Biochemist: How does a nanobody grip a surface where leucines, which favor burial, lie among glutamates and an arginine, which favor water? That is the problem at this site on an HNH domain-containing protein from the Terrabacteria group.

Target: MGKAKKQIGTCALCLRENVETTVHHLIPKEMGGALLETANLCIPCHKQVHALYTNEELALRLHTVPLLEDDPQIKKYLVWIKKQPSSKLLKVKKSKERKKKR

Starting nanobody: QVQLVESGGGLVQAGDSLRLSCAASGRTVIFLYMGWFRQAPGKERERVASINVGTGSADYADSVKGRFTISRDNAKRTLYLQMNTLKPEDTAVYYCAALSKRRKLYWGQGTQVTVSS

Modelled complex:
């Protein structure tokens, strides 16, 4: 019987609370990380990490939460995501509208 | 274009030391990060150690901390892995990896390390 339940919690990367999270293997499973350390990331953060970097690059240099936080591209993304409401992020991202001041 | 070639592997006894080398040849490419990965039979490739070429900062898998040391000789374009106090669990093919400034990842062919008890 497989697991299908959503996980609701705090994202380890953006620190927004009450968000749906998924398990991110800090060293990707494809690089031997299946039994190693994980972090719970909200869906947008998890997608952004893999949109920016390949599994190999993640394993080589971005294999802890502090390393991810210190990355210039992820830092720039984090400034933006931390200002987004937890429950409405996906809809705001999809619209690509100019944001009022926040 | 750019080739990474590992050497220094072999058969040793538990407790022994080995030093692996990874030489970069061909077109000169600026590397940002380099590292060592290993793959034992039937297992996924795993990170052993990595180094930020610009700062010299190194990071290690918990299983090798205190026993392995990654280093680089920029003049020779060579990456090293000093492996001390080897254990049978260190038996694997060891691969050198390098990430270029253009974000291309290069891999070597691998060198076998076998540690008998």

Structural biologist: Every structure and binding outcome here comes from a predictive model, not a measurement. Numbering is sequential along each chain, without an antibody scheme. Edits always refer to the nanobody, and the template is the best design so far, initially this one, whose placement on the target is uncertain.

Biochemist: What about Tyr33Ser and Met34Gly, in CDR1?

Structural biologist: Neither old residue has a reliable contact. Predicted binding is reduced, and with the placement still uncertain, no contact explains why.

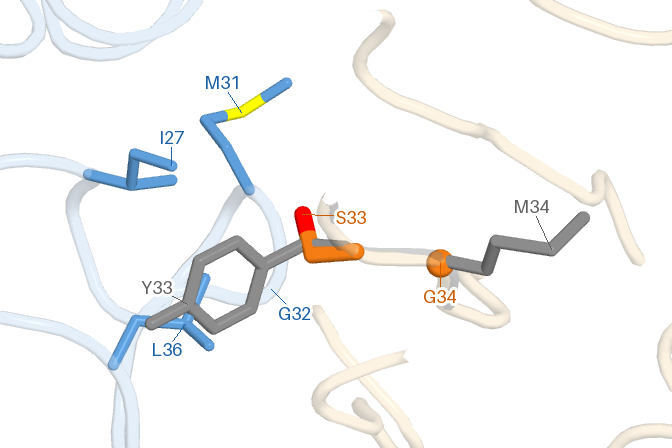
Tyr33Ser and Met34Gly near target Ile27, Met31 and Gly32, with the old binder overlaid on the new pose; old side chains are gray, new ones orange and target residues blue. Only one of the repeated predictions is pictured each time, with dashes for its possible hydrogen bonds; a bond that most other predictions lack is treated as absent in the text.

Biochemist: And Arg103Trp with Leu105Val, in CDR3?

Structural biologist: These also have no known partners. The modelled interface deteriorates, and exchanging a charge for a ring while shortening the leucine yields no convincing pose.

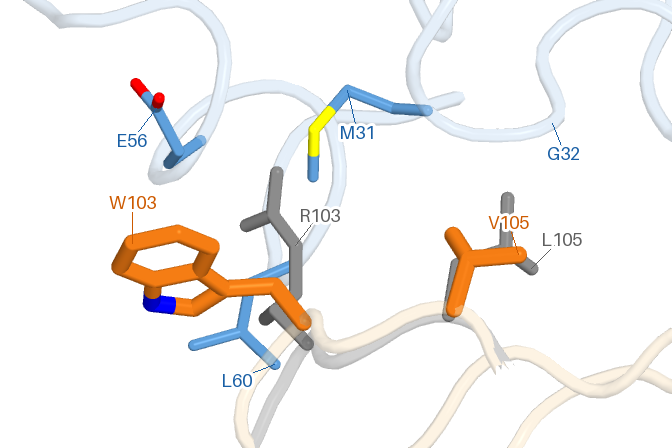
Arg103Trp and Leu105Val near target Glu56 and Leu60, with the old binder overlaid on the new pose.

Biochemist: Tyr33Phe with Arg103Gly?

Structural biologist: A hydroxyl and a whole side chain go, neither with an established contact. This design is predicted to bind more weakly, and its position stays unresolved.

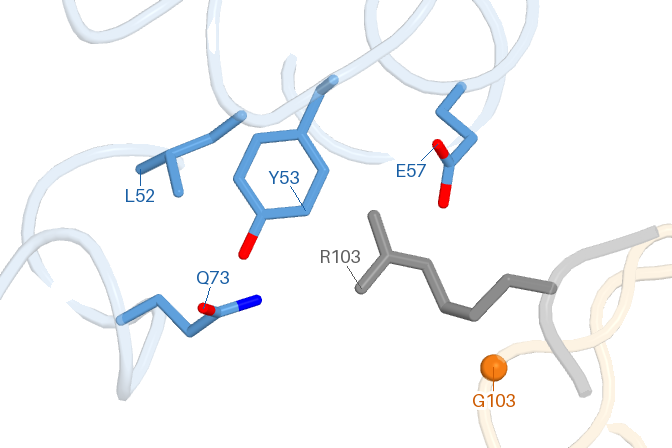
Arg103Gly near target Leu52, Tyr53 and Glu57.

Biochemist: Ser50Met in CDR2, with Leu99Asn in CDR3?

Structural biologist: Again the old contacts are unknown. Predicted binding is reduced, with no trustworthy pose to suggest a cause. The starting sequence remains the template.

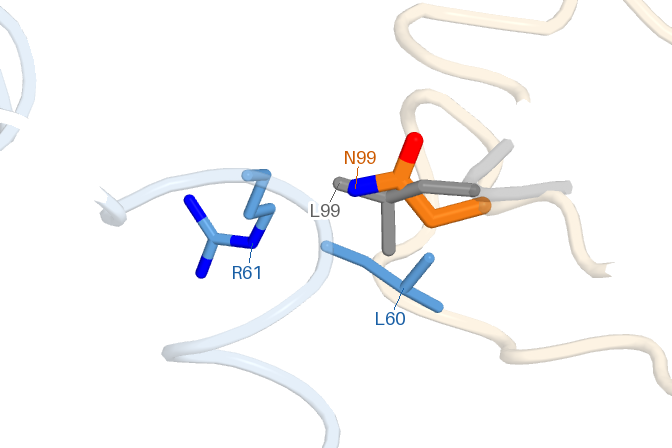
Leu99Asn near target Leu60 and Arg61, with the old binder overlaid on the new pose.

Biochemist: Leu32Asp in CDR1, with Leu105Phe?

Structural biologist: Neither leucine has a defined partner. The modelled interface improves greatly, and a credible pose appears. Phe105 lies against target Glu56 and Leu60, while Asp32 makes no consistent contact. The ring plausibly covers the leucine and the glutamate's hydrocarbon stem, though Asp32 could help indirectly. Both edits enter the template.

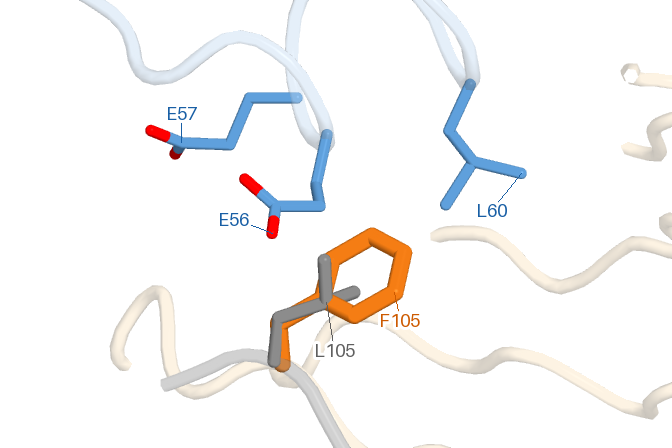
Leu105Phe near target Glu56, Glu57 and Leu60.

Biochemist: What happens with Leu99Asn and Arg103Asn?

Structural biologist: Leu99 rests against target Glu57. Arg103 forms a salt bridge with that glutamate, hydrogen-bonds to the target's Leu52 backbone and leans on its Tyr53. Predicted binding is sharply reduced, and the pose becomes uncertain. Short, neutral asparagines probably replace neither the leucine's greasy surface nor the arginine's reach and charge.

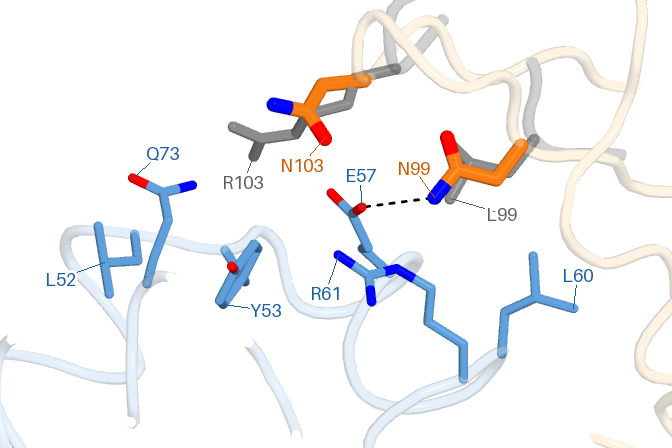
Arg103Asn and Leu99Asn near target Leu52, Tyr53, Glu57 and Leu60.

Biochemist: Gly35Ile in CDR1, with Phe105Tyr?

Structural biologist: Gly35 just grazes target Leu60, and Phe105 covers target Glu56 and Leu60. The design is predicted to bind far more weakly, without a dependable placement. Isoleucine may crowd the leucine, or the new hydroxyl may be awkward to bury.

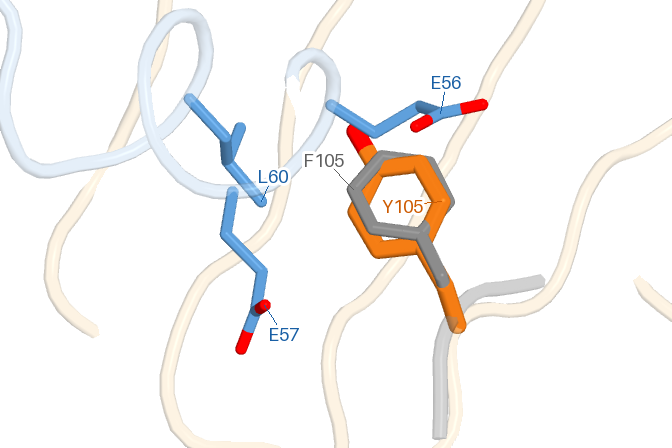
Phe105Tyr near target Glu56 and Leu60, with the variant overlaid on the template's pose.

Biochemist: Ser50Gln with Phe105Met?

Structural biologist: Both old residues touch target Leu60, and Ser50 also hydrogen-bonds to its backbone. The modelled interface deteriorates badly, leaving no reliable contacts. Flexible methionine may be a poor substitute for a flat ring, but the glutamine could also be responsible.

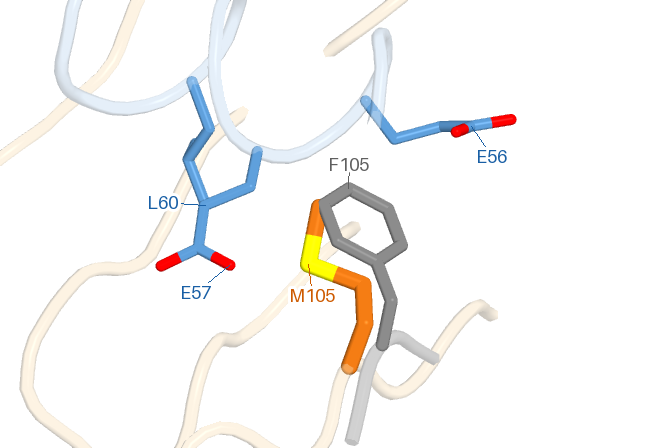
Phe105Met near target Glu56, Glu57 and Leu60.

Biochemist: How about Leu99Ile with Phe105Tyr?

Structural biologist: The old pair spans target Glu56, Glu57 and Leu60. Conservative as these edits look, predicted binding is greatly reduced and the pose is in doubt. Tyrosine has now accompanied two large losses, which casts suspicion on its hydroxyl, although isoleucine's branching may matter too.

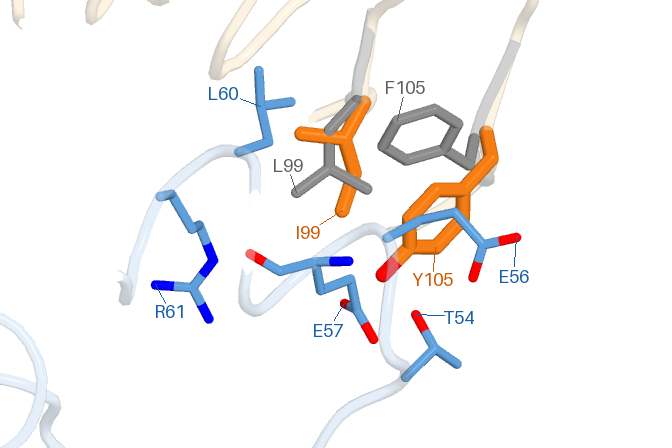
Phe105Tyr and Leu99Ile near target Glu56, Glu57 and Leu60, with the variant overlaid on the template's pose.

Biochemist: Gly35Tyr with Arg103Ser?

Structural biologist: Gly35 skims target Leu60, while Arg103 engages target Leu52, Tyr53 and Glu57. The modelled interface deteriorates severely, and no clear pose survives. Serine cannot make the salt bridge, and tyrosine may not fit in glycine's space.

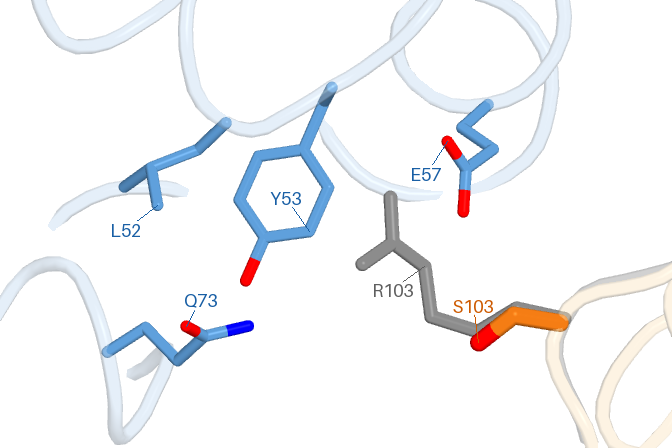
Arg103Ser near target Leu52, Tyr53 and Glu57, with the variant overlaid on the template's pose.

Biochemist: Lys104Arg and Phe105Asp, side by side in CDR3?

Structural biologist: Lys104 has no lasting partner, whereas Phe105 sits on target Glu56 and Leu60. The design is predicted to bind much more weakly and cannot be placed reliably. A carboxylate beside a glutamate and a leucine seems the likelier problem, bringing repulsion and removing nonpolar cover.

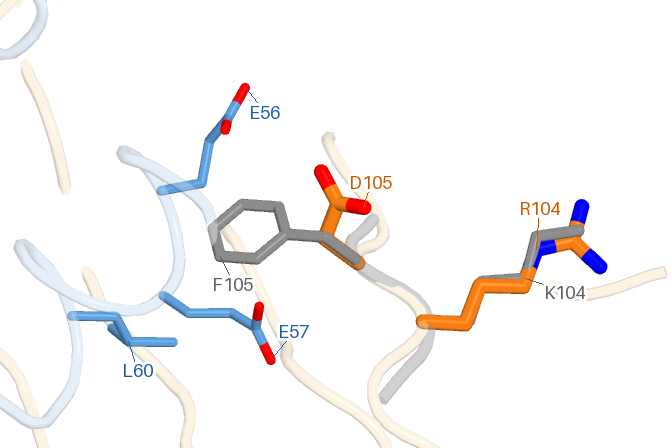
Phe105Asp and Lys104Arg near target Glu56 and Leu60, with the variant overlaid on the template's pose.

Biochemist: Tyr33Ser with Ser50Lys?

Structural biologist: Tyr33 lies against target Leu60 and Arg61, and Ser50 holds the Leu60 backbone. Predicted binding is improved, so both edits join the template. Ser33 still touches target Leu60. Lys50 keeps the serine's contacts and also reaches target His63. That histidine's hydrogen bond passes from nanobody Asp59 to Arg47, and Leu99 now meets target Arg61. Removing the bulky ring may let the surfaces settle differently, but the two edits are not separated.

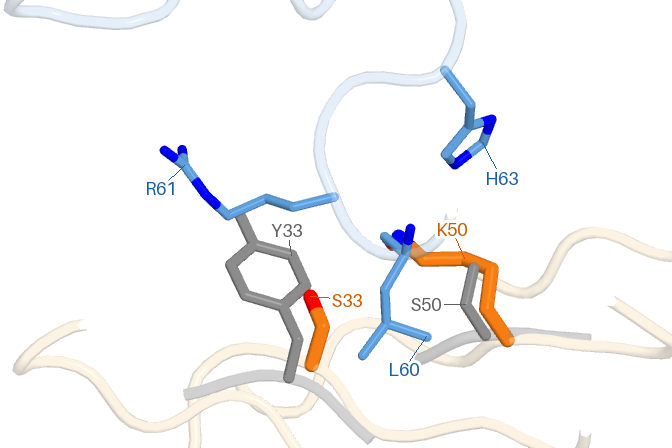
Ser50Lys and Tyr33Ser near target Leu60, Arg61 and His63.

Biochemist: Lys50Ser with Asp59Thr, both in CDR2?

Structural biologist: Lys50 contacts target Leu60 and His63, and Asp59 rests against the histidine. The modelled interface improves, making this the template. Ser50 retains the backbone bond to target Leu60, so lysine is not needed for it. Thr59 both touches and hydrogen-bonds to target His63, which may suit its combination of methyl and hydroxyl.

Elsewhere, Arg103 adds a salt bridge to target Glu97, and Trp107 a hydrogen bond to target Glu56. Arg47 gives up its hydrogen bonds to target Ala59 and His63, and Leu99 leaves target Arg61. The gain may therefore reflect a wider adjustment.

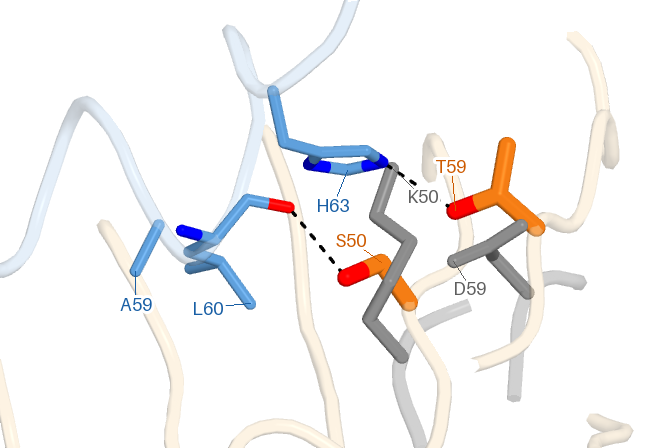
Lys50Ser and Asp59Thr near target Ala59, Leu60 and His63.

Biochemist: Ser50Val with Arg103Gly?

Structural biologist: Ser50 bonds to the target's Leu60 backbone, and Arg103 now bridges target Glu57 and Glu97. Predicted binding is drastically reduced, with the placement uncertain. Valine has no hydroxyl and glycine no side chain, so polar anchors probably go in both loops.

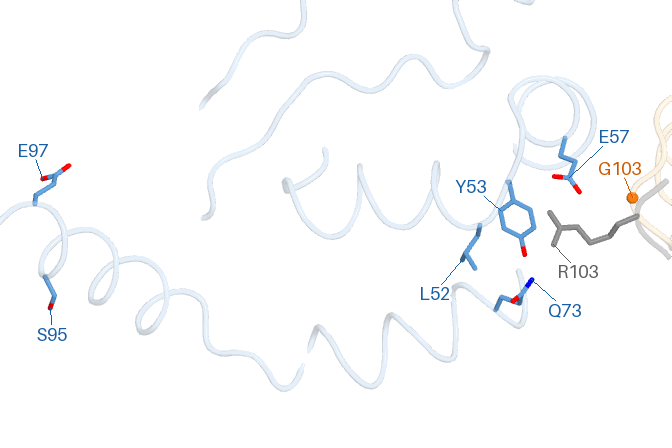
Arg103Gly near target Tyr53, Glu57 and Glu97.

Biochemist: Gly35Tyr with Leu99Pro?

Structural biologist: The glycine brushes target Leu60, and the leucine meets target Glu57. The design is predicted to bind far more weakly, with no settled pose. Crowding at position 35 is again possible, and proline may distort CDR3.

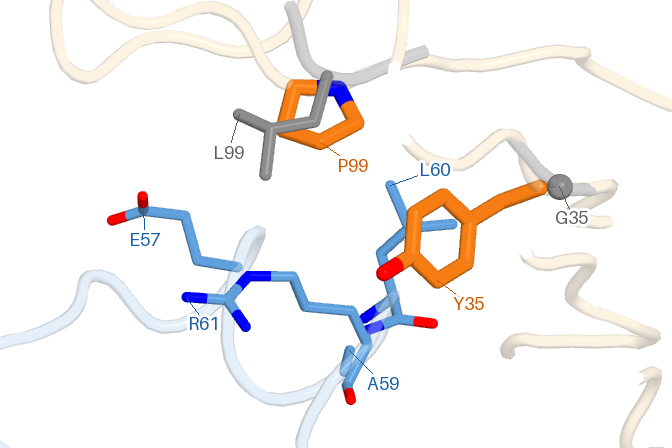
Leu99Pro and Gly35Tyr near target Glu57 and Leu60, with the variant overlaid on the template's pose.

Biochemist: Ala98Met in CDR3, with Arg103Asn?

Structural biologist: Ala98 has only a glancing contact with target Leu60, while Arg103 holds both glutamates, Tyr53 and the Leu52 backbone on the target. The modelled interface deteriorates markedly, although a pose persists. Met98 finds no stable partner, and Asn103 merely grazes target Glu57. Ser33 picks up target Arg61, but Trp107 loses its hydrogen bond to target Glu56. Losing the arginine's network is the likeliest cause, though methionine may contribute.

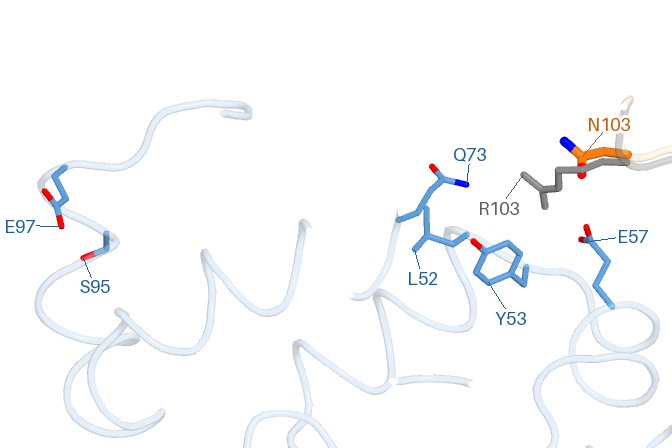
Arg103Asn near target Tyr53, Glu57 and Glu97.

Biochemist: Ser50Asp with Arg103Lys?

Structural biologist: The serine bonds to the target's Leu60 backbone, and the arginine links target Leu52, Tyr53, Glu57 and Glu97. Predicted binding is greatly reduced, and the pose is no longer dependable. Lysine keeps the charge but lacks the flat guanidinium group that can serve several partners at once. Aspartate may equally be unwelcome beside a backbone carbonyl.

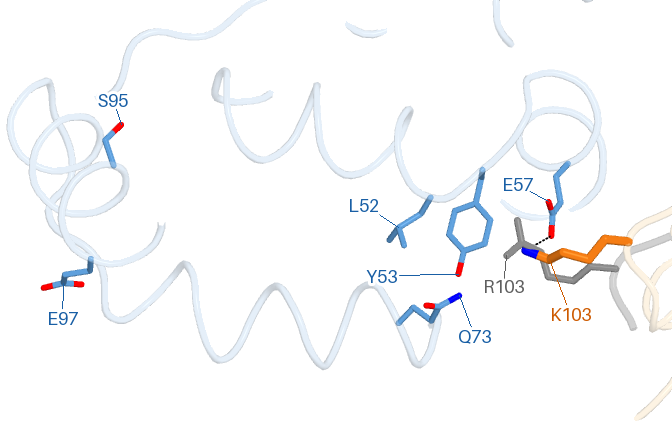
Arg103Lys near target Tyr53, Glu57 and Glu97.

Biochemist: Which design is best overall?

Structural biologist: The one carrying Leu32Asp, Tyr33Ser, Asp59Thr and Leu105Phe, with serine restored at position 50. It is predicted to bind far more tightly than the start, though confidence in its interface is only moderate.

Final nanobody: QVQLVESGGGLVQAGDSLRLSCAASGRTVIFDSMGWFRQAPGKERERVASINVGTGSATYADSVKGRFTISRDNAKRTLYLQMNTLKPEDTAVYYCAALSKRRKFYWGQGTQVTVSS

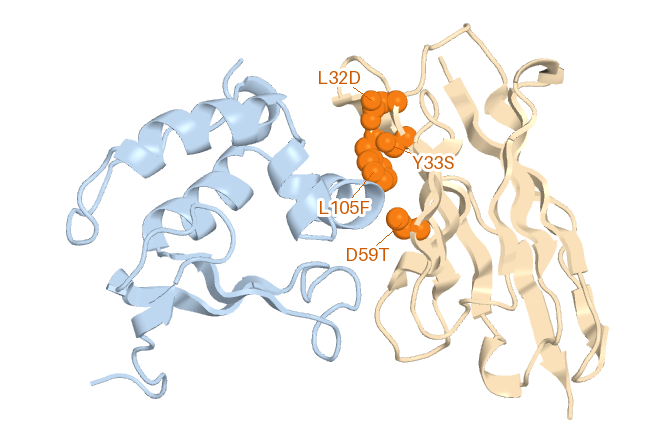
The final complex, with the target pale blue, the nanobody pale orange and side chains differing from the start as orange spheres.

Biochemist: So what does this target want from a binder?

Structural biologist: The predictions favor close cover around target Leu60, with polar anchors on either side. That means phenylalanine at 105 over target Glu56 and Leu60, leucine at 99 against target Glu57, and arginine at 103 between target Glu57 and Glu97. They favor a small serine at 33, a hydrogen-bond donor such as serine at 50 for the target's Leu60 backbone, and threonine at 59 for its His63. The framework contributes too: Phe37 and Trp107 meet target Met31, Arg45 pairs backbones with target Gly32, and Arg47 rests on target His63.

They disfavor replacing Arg103 or Leu99, adding bulk at 35, and putting tyrosine, methionine or aspartate at 105. Since every edit comes paired with another, these preferences remain inferences about individual positions.